The target was a bacterial thioredoxin-like fold domain-containing protein.

Target sequence: MKKIYIFGKPTCSVCKDAYNKIRYFKEKKDFNAEVIYFDMESVDGLTEGAYCEVFDIPTIIIFDEQKKELARWVKKPPISEEFLPYL

Starting nanobody, numbered sequentially along its chain: QLQLVESGGGLVQAGGSMRLSCAASGTISNYLVGWHRQAPGKQRELVARIYYDEIYYDDSVKGRFTISRDNTKNTVYLQMNSLKVEDTAVYYCAALLSDPDDPDRFHSYWGQGTQVTVSS

Backbone model:
């Protein structure tokens, strides 16, 4: 199963909008990917961000089934035409 | 730019003890500091981390490893007791911080690693 990592924080409206948009398309298109939100204000989120070399939010990363990075968007979340081809 | 240097690694017999040190080039009291390890052919994994008075250990090392910090020396330690062959890895120190002036920016700094080899 592919993974979509979304790095953000509670007060980031752009991060929330990106998360909600991707979840909306997951529900409508039923693509086979897990959508995981990481709160960079949490210890676990900050730690995962370091592993993924996340330095700015929002950051959205798509991984394949072997956790190989396929795509990354930083500060400006992708539109559906940009992220759907990886899913 | 924060620099981290790990030391204290080497060869030790199973059941033995070893202390790793991570010396920082500047103040780390407000950083999330942790020890991570990577065994050959495996992904890097969290071993222990400390953030102010909050400490976490991976289940595989609980009761055997102790993380501590000396803020006056800008140094974080990992005391490793009852070492097992499975603990053999390169151990990395990391320091993580939310940028104090830009709430949407984050910093992560990694050392070059120190080899720990546990022989049977």

The structures and binding changes described here all came from computer predictions, not from measurement.

The first trial made the replacements L97V and D104Y in the binder's CDR3 loop. L97 had no lasting contact, while D104 formed a salt bridge with target K9 and met target I57 through packing and a backbone hydrogen bond. Predicted binding was improved, and the variant became the parent sequence. Y104 kept the backbone bond and packed against target K9, C12 and I57, while V97 only grazed target L46. The ring's broader packing probably outweighed the lost salt bridge, though neither replacement was tested alone.

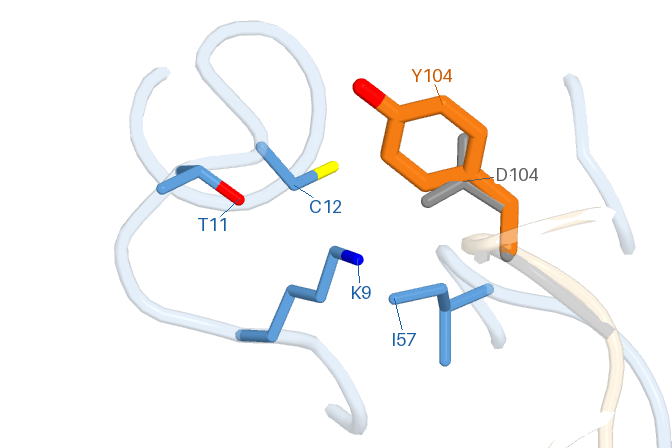
D104Y, with the old side chain in gray, the new one in orange and target K9, T11, C12 and I57 in blue. Each close-up shows one of several predicted models, with close polar atoms joined by dashes; a bond that most other predictions lack is treated as absent in the text.

The second trial combined L96M and R105Y, also in CDR3. L96 rested on target L46 and A50, and R105 formed a salt bridge with target D56 while lying near the like-charged target K75. Predicted affinity was much lower, so the parent sequence stayed. The binder could not be placed reliably, leaving the cause open.

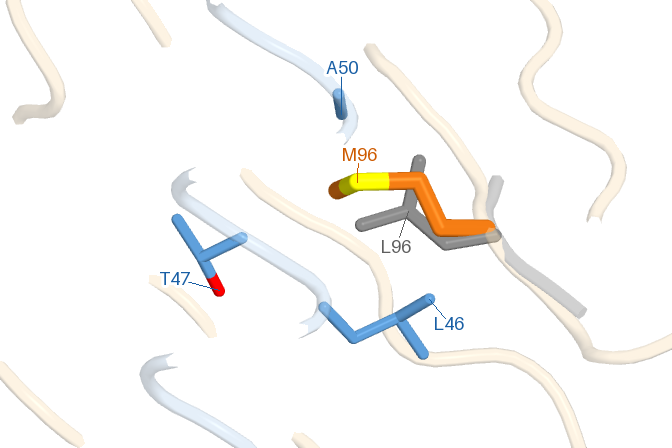
L96M beside target L46, T47 and A50.

Next, R105Y was paired with E54M in CDR2, where the glutamate just brushed target V43. The pair was predicted to be strongly deleterious and gave no dependable model of the complex. Suspicion fell on the replacement shared with the previous trial, since tyrosine cannot supply a positive charge to target D56.

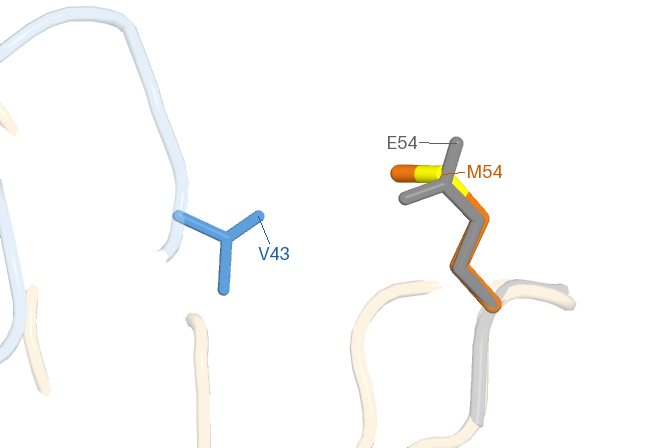
E54M near target V43, with the variant laid onto the parent's pose.

The fourth trial introduced L96Y and H107Y in CDR3. L96 lay against the target's helix at L46 and A50, and H107 had no regular partner. Predicted binding was greatly improved, and both replacements were carried forward. Y96 packed against target M40, L46, G49 and A50 and hydrogen-bonded to the backbone of target V54, whereas Y107 only skimmed target F55. Elsewhere, binder Y51 settled onto target V43 and L46, binder L32 traded target V43 for T47, and binder H36 lost hold of target Y51. The contacts suggested, without proving, that Y96 helped by filling space that leucine could not reach.

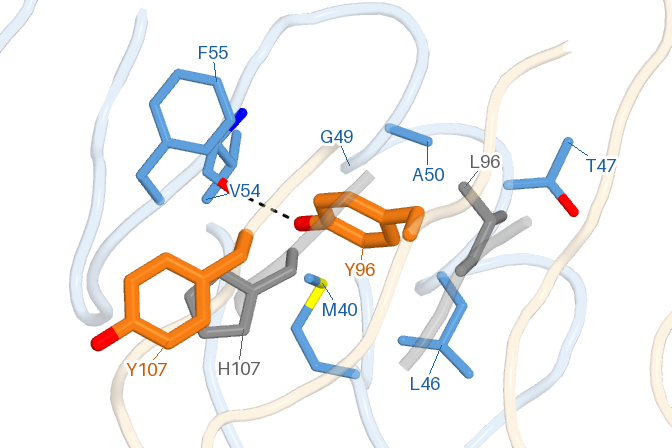
L96Y and H107Y among target M40, L46, G49, A50, V54 and F55.

S98E and D102N then altered two CDR3 residues that had no stable contact with the target. Predicted affinity was higher, and this variant became the parent sequence. E98 formed a salt bridge with target K9, N102 stayed unengaged, and binder S108 gained packing against target F55. A plausible reason was that the target's lysine had regained an acidic partner after losing binder D104.

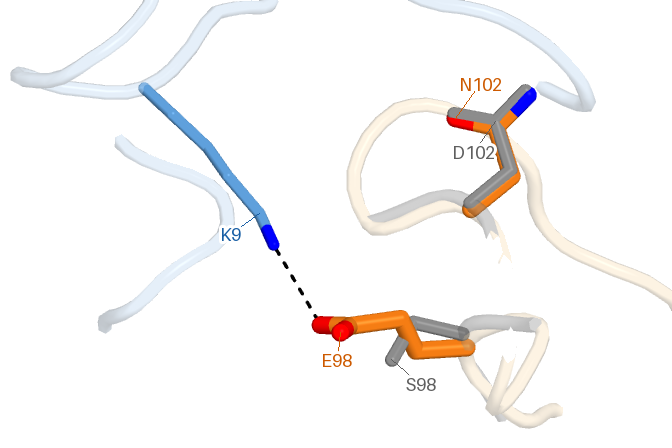
S98E and D102N with target K9.

The sixth trial tested Y51L in CDR2 and P103N in CDR3. Binder Y51 covered target V43 and L46, and the P103 backbone hydrogen-bonded to target K9. Predicted binding was reduced, and neither replacement was kept. N103 preserved the bond, but L51 scarcely reached the helix. Binder R44 also lost its hydrogen bond to target Y51, and binder R49 its packing against target T47. Leucine may have been too short to stand in for the ring.

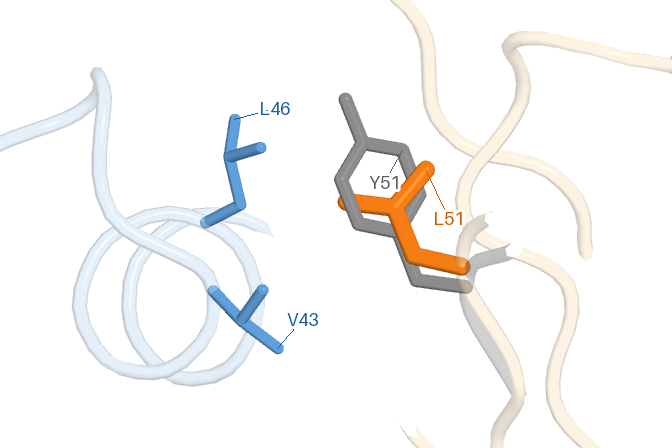
Y51L beside target V43 and L46.

Y96F and F106I came next. Both old residues packed against target M40 and L46; Y96 also bonded to the target V54 backbone, while F106 lay on target F55 and I57 and shared a backbone hydrogen bond with F55. Predicted affinity was far lower, and the pair was dropped. The binder's placement was uncertain, so the missing hydroxyl, the missing ring or both could have been responsible.

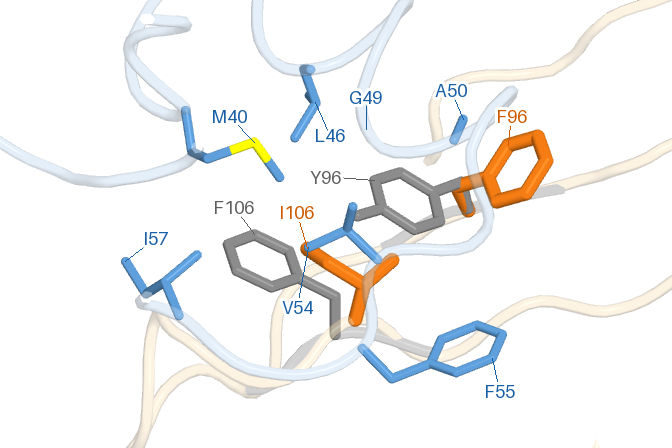
Y96F and F106I laid onto the parent's pose, near target M40, L46, V54, F55 and I57.

The eighth trial joined Y96I to Y104K. In the parent sequence, Y96 spanned the target's helix, M40 and V54, while Y104 packed against target K9, C12 and I57 and also hydrogen-bonded to the target T11 backbone. Predicted binding was sharply reduced, leaving the parent sequence in place. I96 touched only target L46 and A50, and K104 only target I57. Binder H36 and W110 gained packing against target Y51, but that apparently could not make up for the two tyrosines.

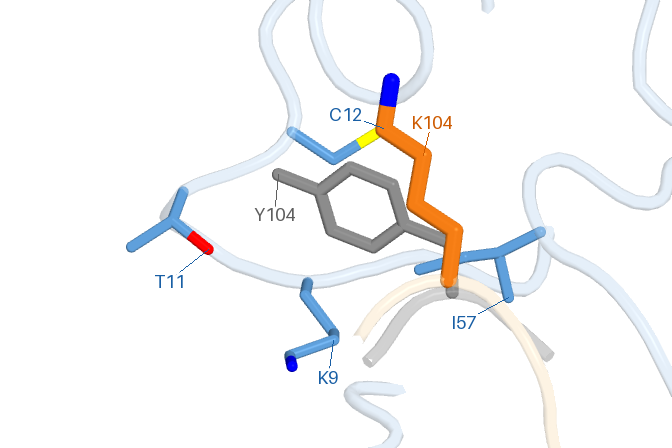
Y104K with target K9, T11, C12 and I57.

Y104F and R105Y removed, respectively, the hydroxyl available to target T11 and the charge paired with target D56. This combination was predicted to be highly deleterious and was set aside. No trustworthy structure emerged, but the result matched the earlier trials containing R105Y, again suggesting that the salt bridge mattered.

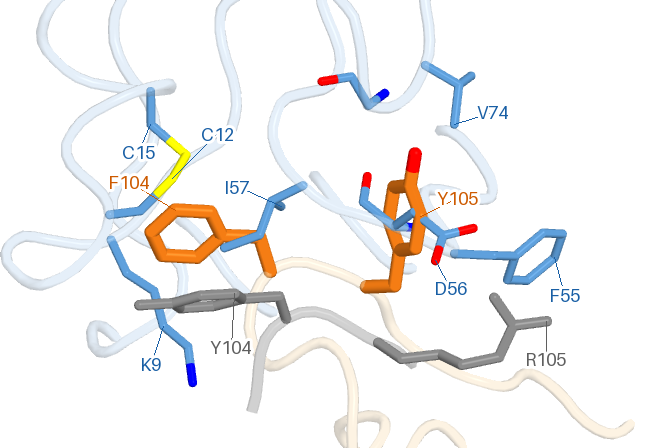
Y104F and R105Y laid onto the parent's pose, near target K9, C12, D56, I57 and K75.

The tenth trial coupled R49T in CDR2 with Y104K. R49 formed a salt bridge with target D44 and both bonded to and packed against target T47, while Y104 lay along the target's K9 to C12 loop. Predicted affinity was much lower, and the variant was discarded. T49 hardly reached target T47, and K104 kept target C12 and I57 but lost K9 and T11. The broken salt bridge and a lysine placed near target K9 were both plausible costs.

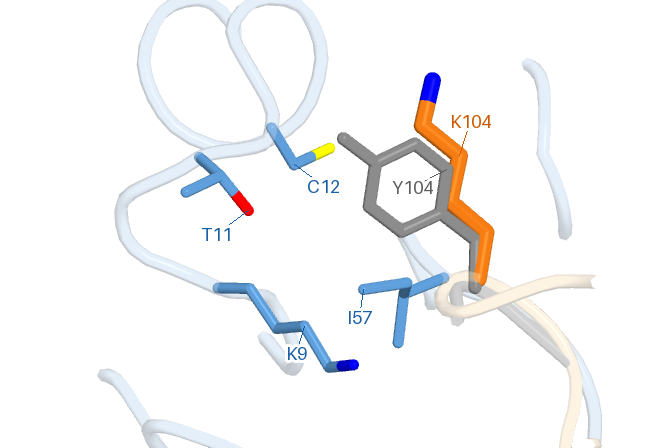
Y104K beside target K9, T11, C12 and I57.

P103W and F106W enlarged two CDR3 residues, the proline whose backbone bonded to target K9 and the phenylalanine seated among target M40, L46, F55 and I57. Predicted binding was greatly reduced, so the parent sequence stood. W103 packed against target K9, C12 and I57, while binder Y104 lost its contacts with K9, T11 and C12. W106 gained target K9 but gave up L46. The bulky rings seemed to displace useful contacts as they made their own.

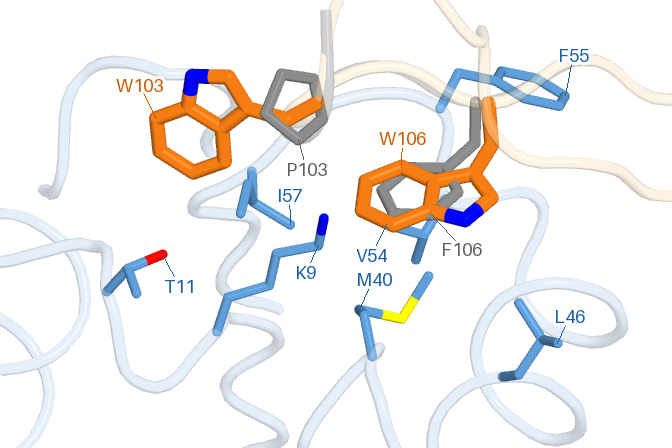
P103W and F106W among target K9, T11, M40, L46, F55 and I57.

In the twelfth trial, L32I in CDR1 accompanied Y96N. L32 leaned on target L46 and T47, in the same helix that Y96 covered. The pair was predicted to be strongly deleterious and was not retained. There were no reliable contacts to inspect, although a small, polar asparagine would be a poor substitute for a ring on this largely nonpolar surface.

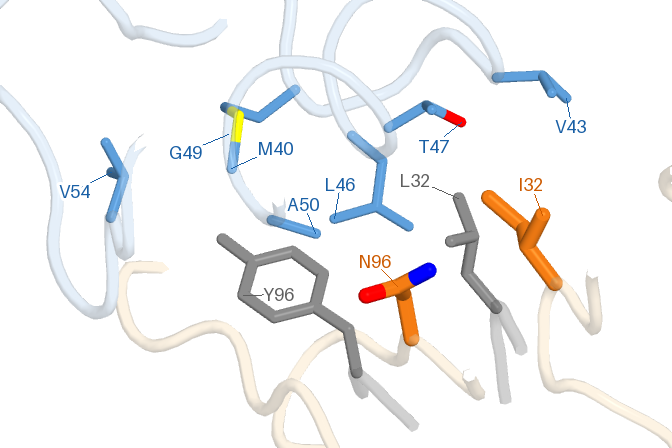
L32I and Y96N with target M40, L46, T47, A50 and V54.

L32I was then tried with Y104W, changing the residues that touched target L46 and T47 and target K9, T11, C12 and I57, respectively. Predicted affinity fell far below that of the parent sequence, which was kept. I32 lost target T47, and W104 packed against all the tyrosine's partners but made no hydrogen bond to T11. Either loss could have contributed, though such modest changes did not clearly explain so large a drop.

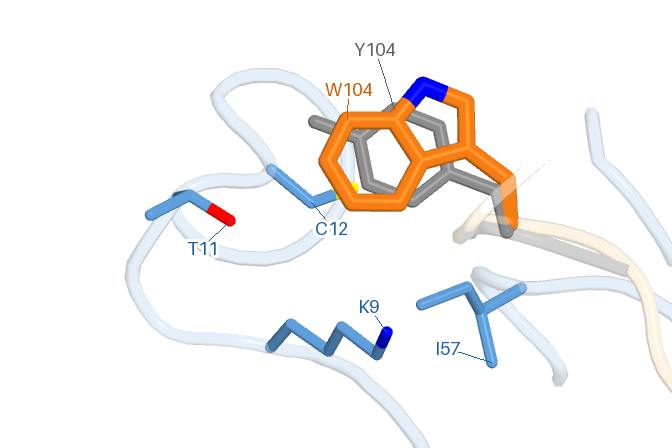
Y104W against target K9, T11, C12 and I57.

The fourteenth trial made R105V and F106E, replacing the partner of target D56 and the ring among target M40, L46, F55 and I57. Predicted binding was severely reduced, and the variant was dropped. Its position on the target was unresolved. Removing a salt bridge and putting a carboxylate into a hydrophobic patch were both likely penalties.

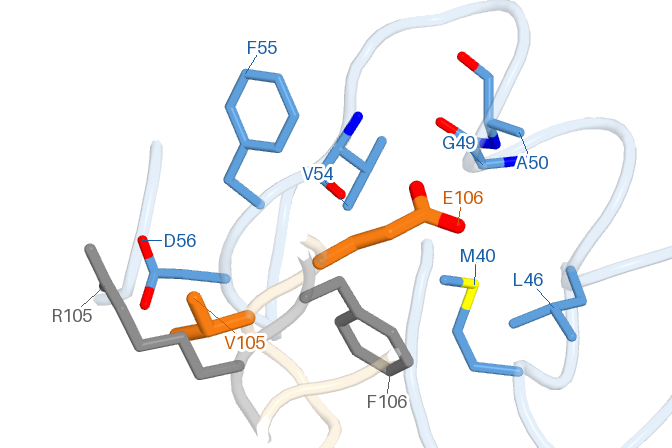
R105V and F106E laid onto the parent's pose, near target M40, L46, F55 and D56.

Y96R and Y104F changed the tyrosines that bonded to the target backbone at V54 and T11. Predicted affinity was much lower, and the parent sequence remained. With no credible complex, the cause could only be guessed: arginine may have brought charge into a nonpolar site, and phenylalanine lacked the bonding hydroxyl.

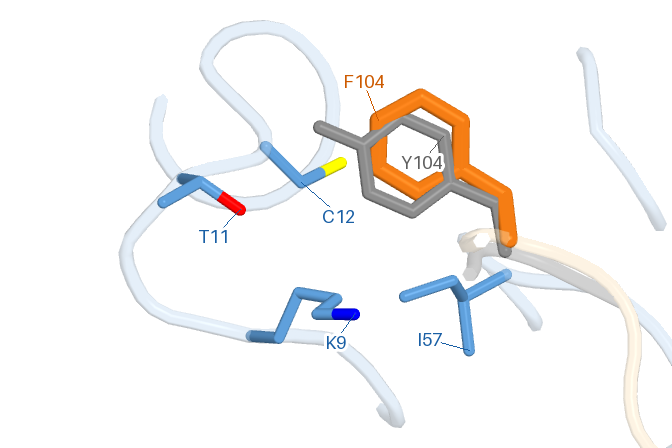
Y104F near target K9, T11, C12 and I57.

The sixteenth trial used Y104L and F106L, at two rings that shared target I57 and reached toward target C12 and M40, respectively. Together they were predicted to be very deleterious, and neither was adopted. The binding geometry was uncertain, but the result suggested that hydrophobic character alone was not enough at one or both positions.

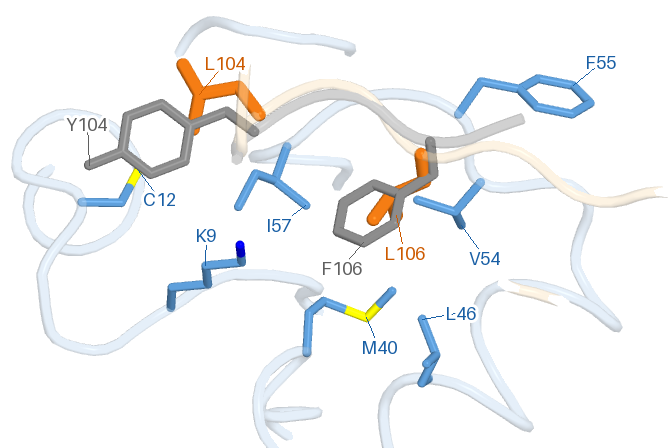
Y104L and F106L with target K9, C12, M40, L46, F55 and I57.

Y96N and Y104A put smaller residues in place of the tyrosines on the target's helix and its K9 to C12 loop. Predicted binding was heavily reduced, and the pair was rejected. No convincing arrangement was found, perhaps because packing and hydrogen bonds had been stripped from two sites at once.

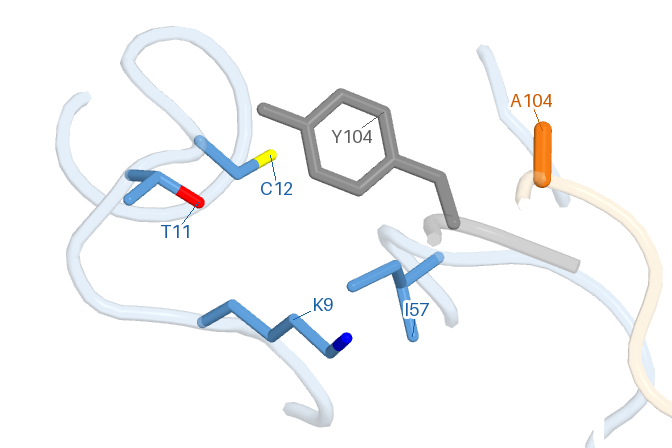
Y104A laid onto the parent's pose, beside target K9, T11, C12 and I57.

The eighteenth trial brought together E54D and R105G. Binder E54 packed against target V43, and R105 paired with target D56. Predicted affinity was far lower, so the parent sequence was retained. Neither new residue held a contact, the binder shifted, and its R49 lost the salt bridge to target D44. Glycine may have loosened CDR3 as well as removing its charge, though E54D could have shared the blame.

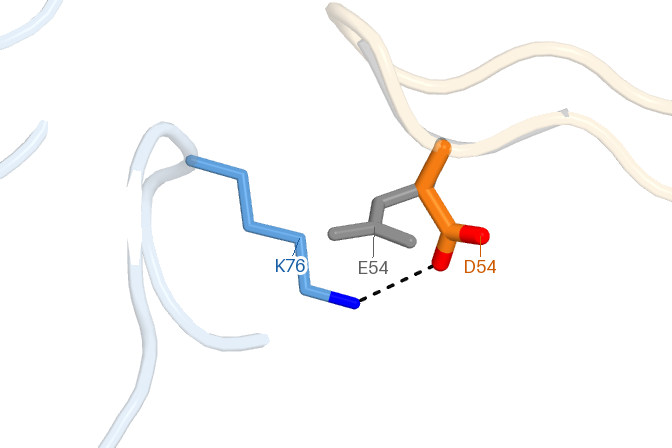
E54D with target K76, the old binder laid onto the new pose.

The best design overall came from the fifth trial. It carried L96Y, L97V, S98E, D102N, D104Y and H107Y, its interface was confidently modelled, and its predicted binding was greatly improved over the start.

Final sequence: QLQLVESGGGLVQAGGSMRLSCAASGTISNYLVGWHRQAPGKQRELVARIYYDEIYYDDSVKGRFTISRDNTKNTVYLQMNSLKVEDTAVYYCAAYVEDPDNPYRFYSYWGQGTQVTVSS

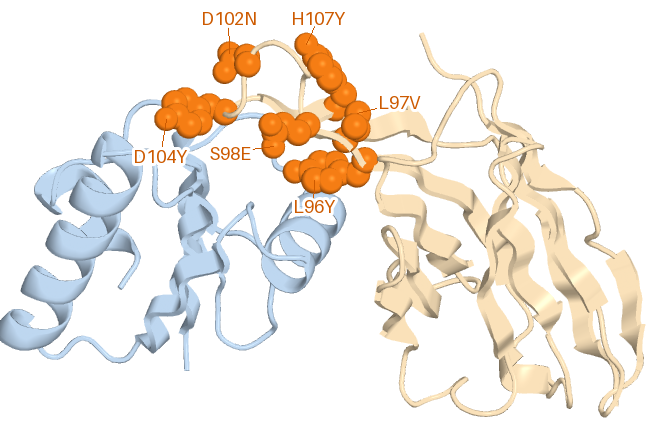
The final complex, with the target in pale blue, the binder in pale orange and side chains that differ from the start as orange spheres.

For this target, the predictions favored three aromatic residues in the binder's CDR3. Tyrosine at 96 covered target M40 and the helix while bonding to the V54 backbone, tyrosine at 104 covered target K9, C12 and I57 while bonding to the T11 backbone, and phenylalanine at 106 fitted the hydrophobic patch between them. Around this core they favored complementary charges, with binder E98 facing target K9, R105 facing D56 and R49 facing D44, along with binder L32 and Y51 packed against the helix.

They disfavored variants that shrank or charged the core rings, crowded the loop with tryptophan, or removed the arginine at 49 or 105. Because replacements always came in pairs, each single-position preference remained an inference, best supported at 96, 104, 105 and 106, where several different trials agreed.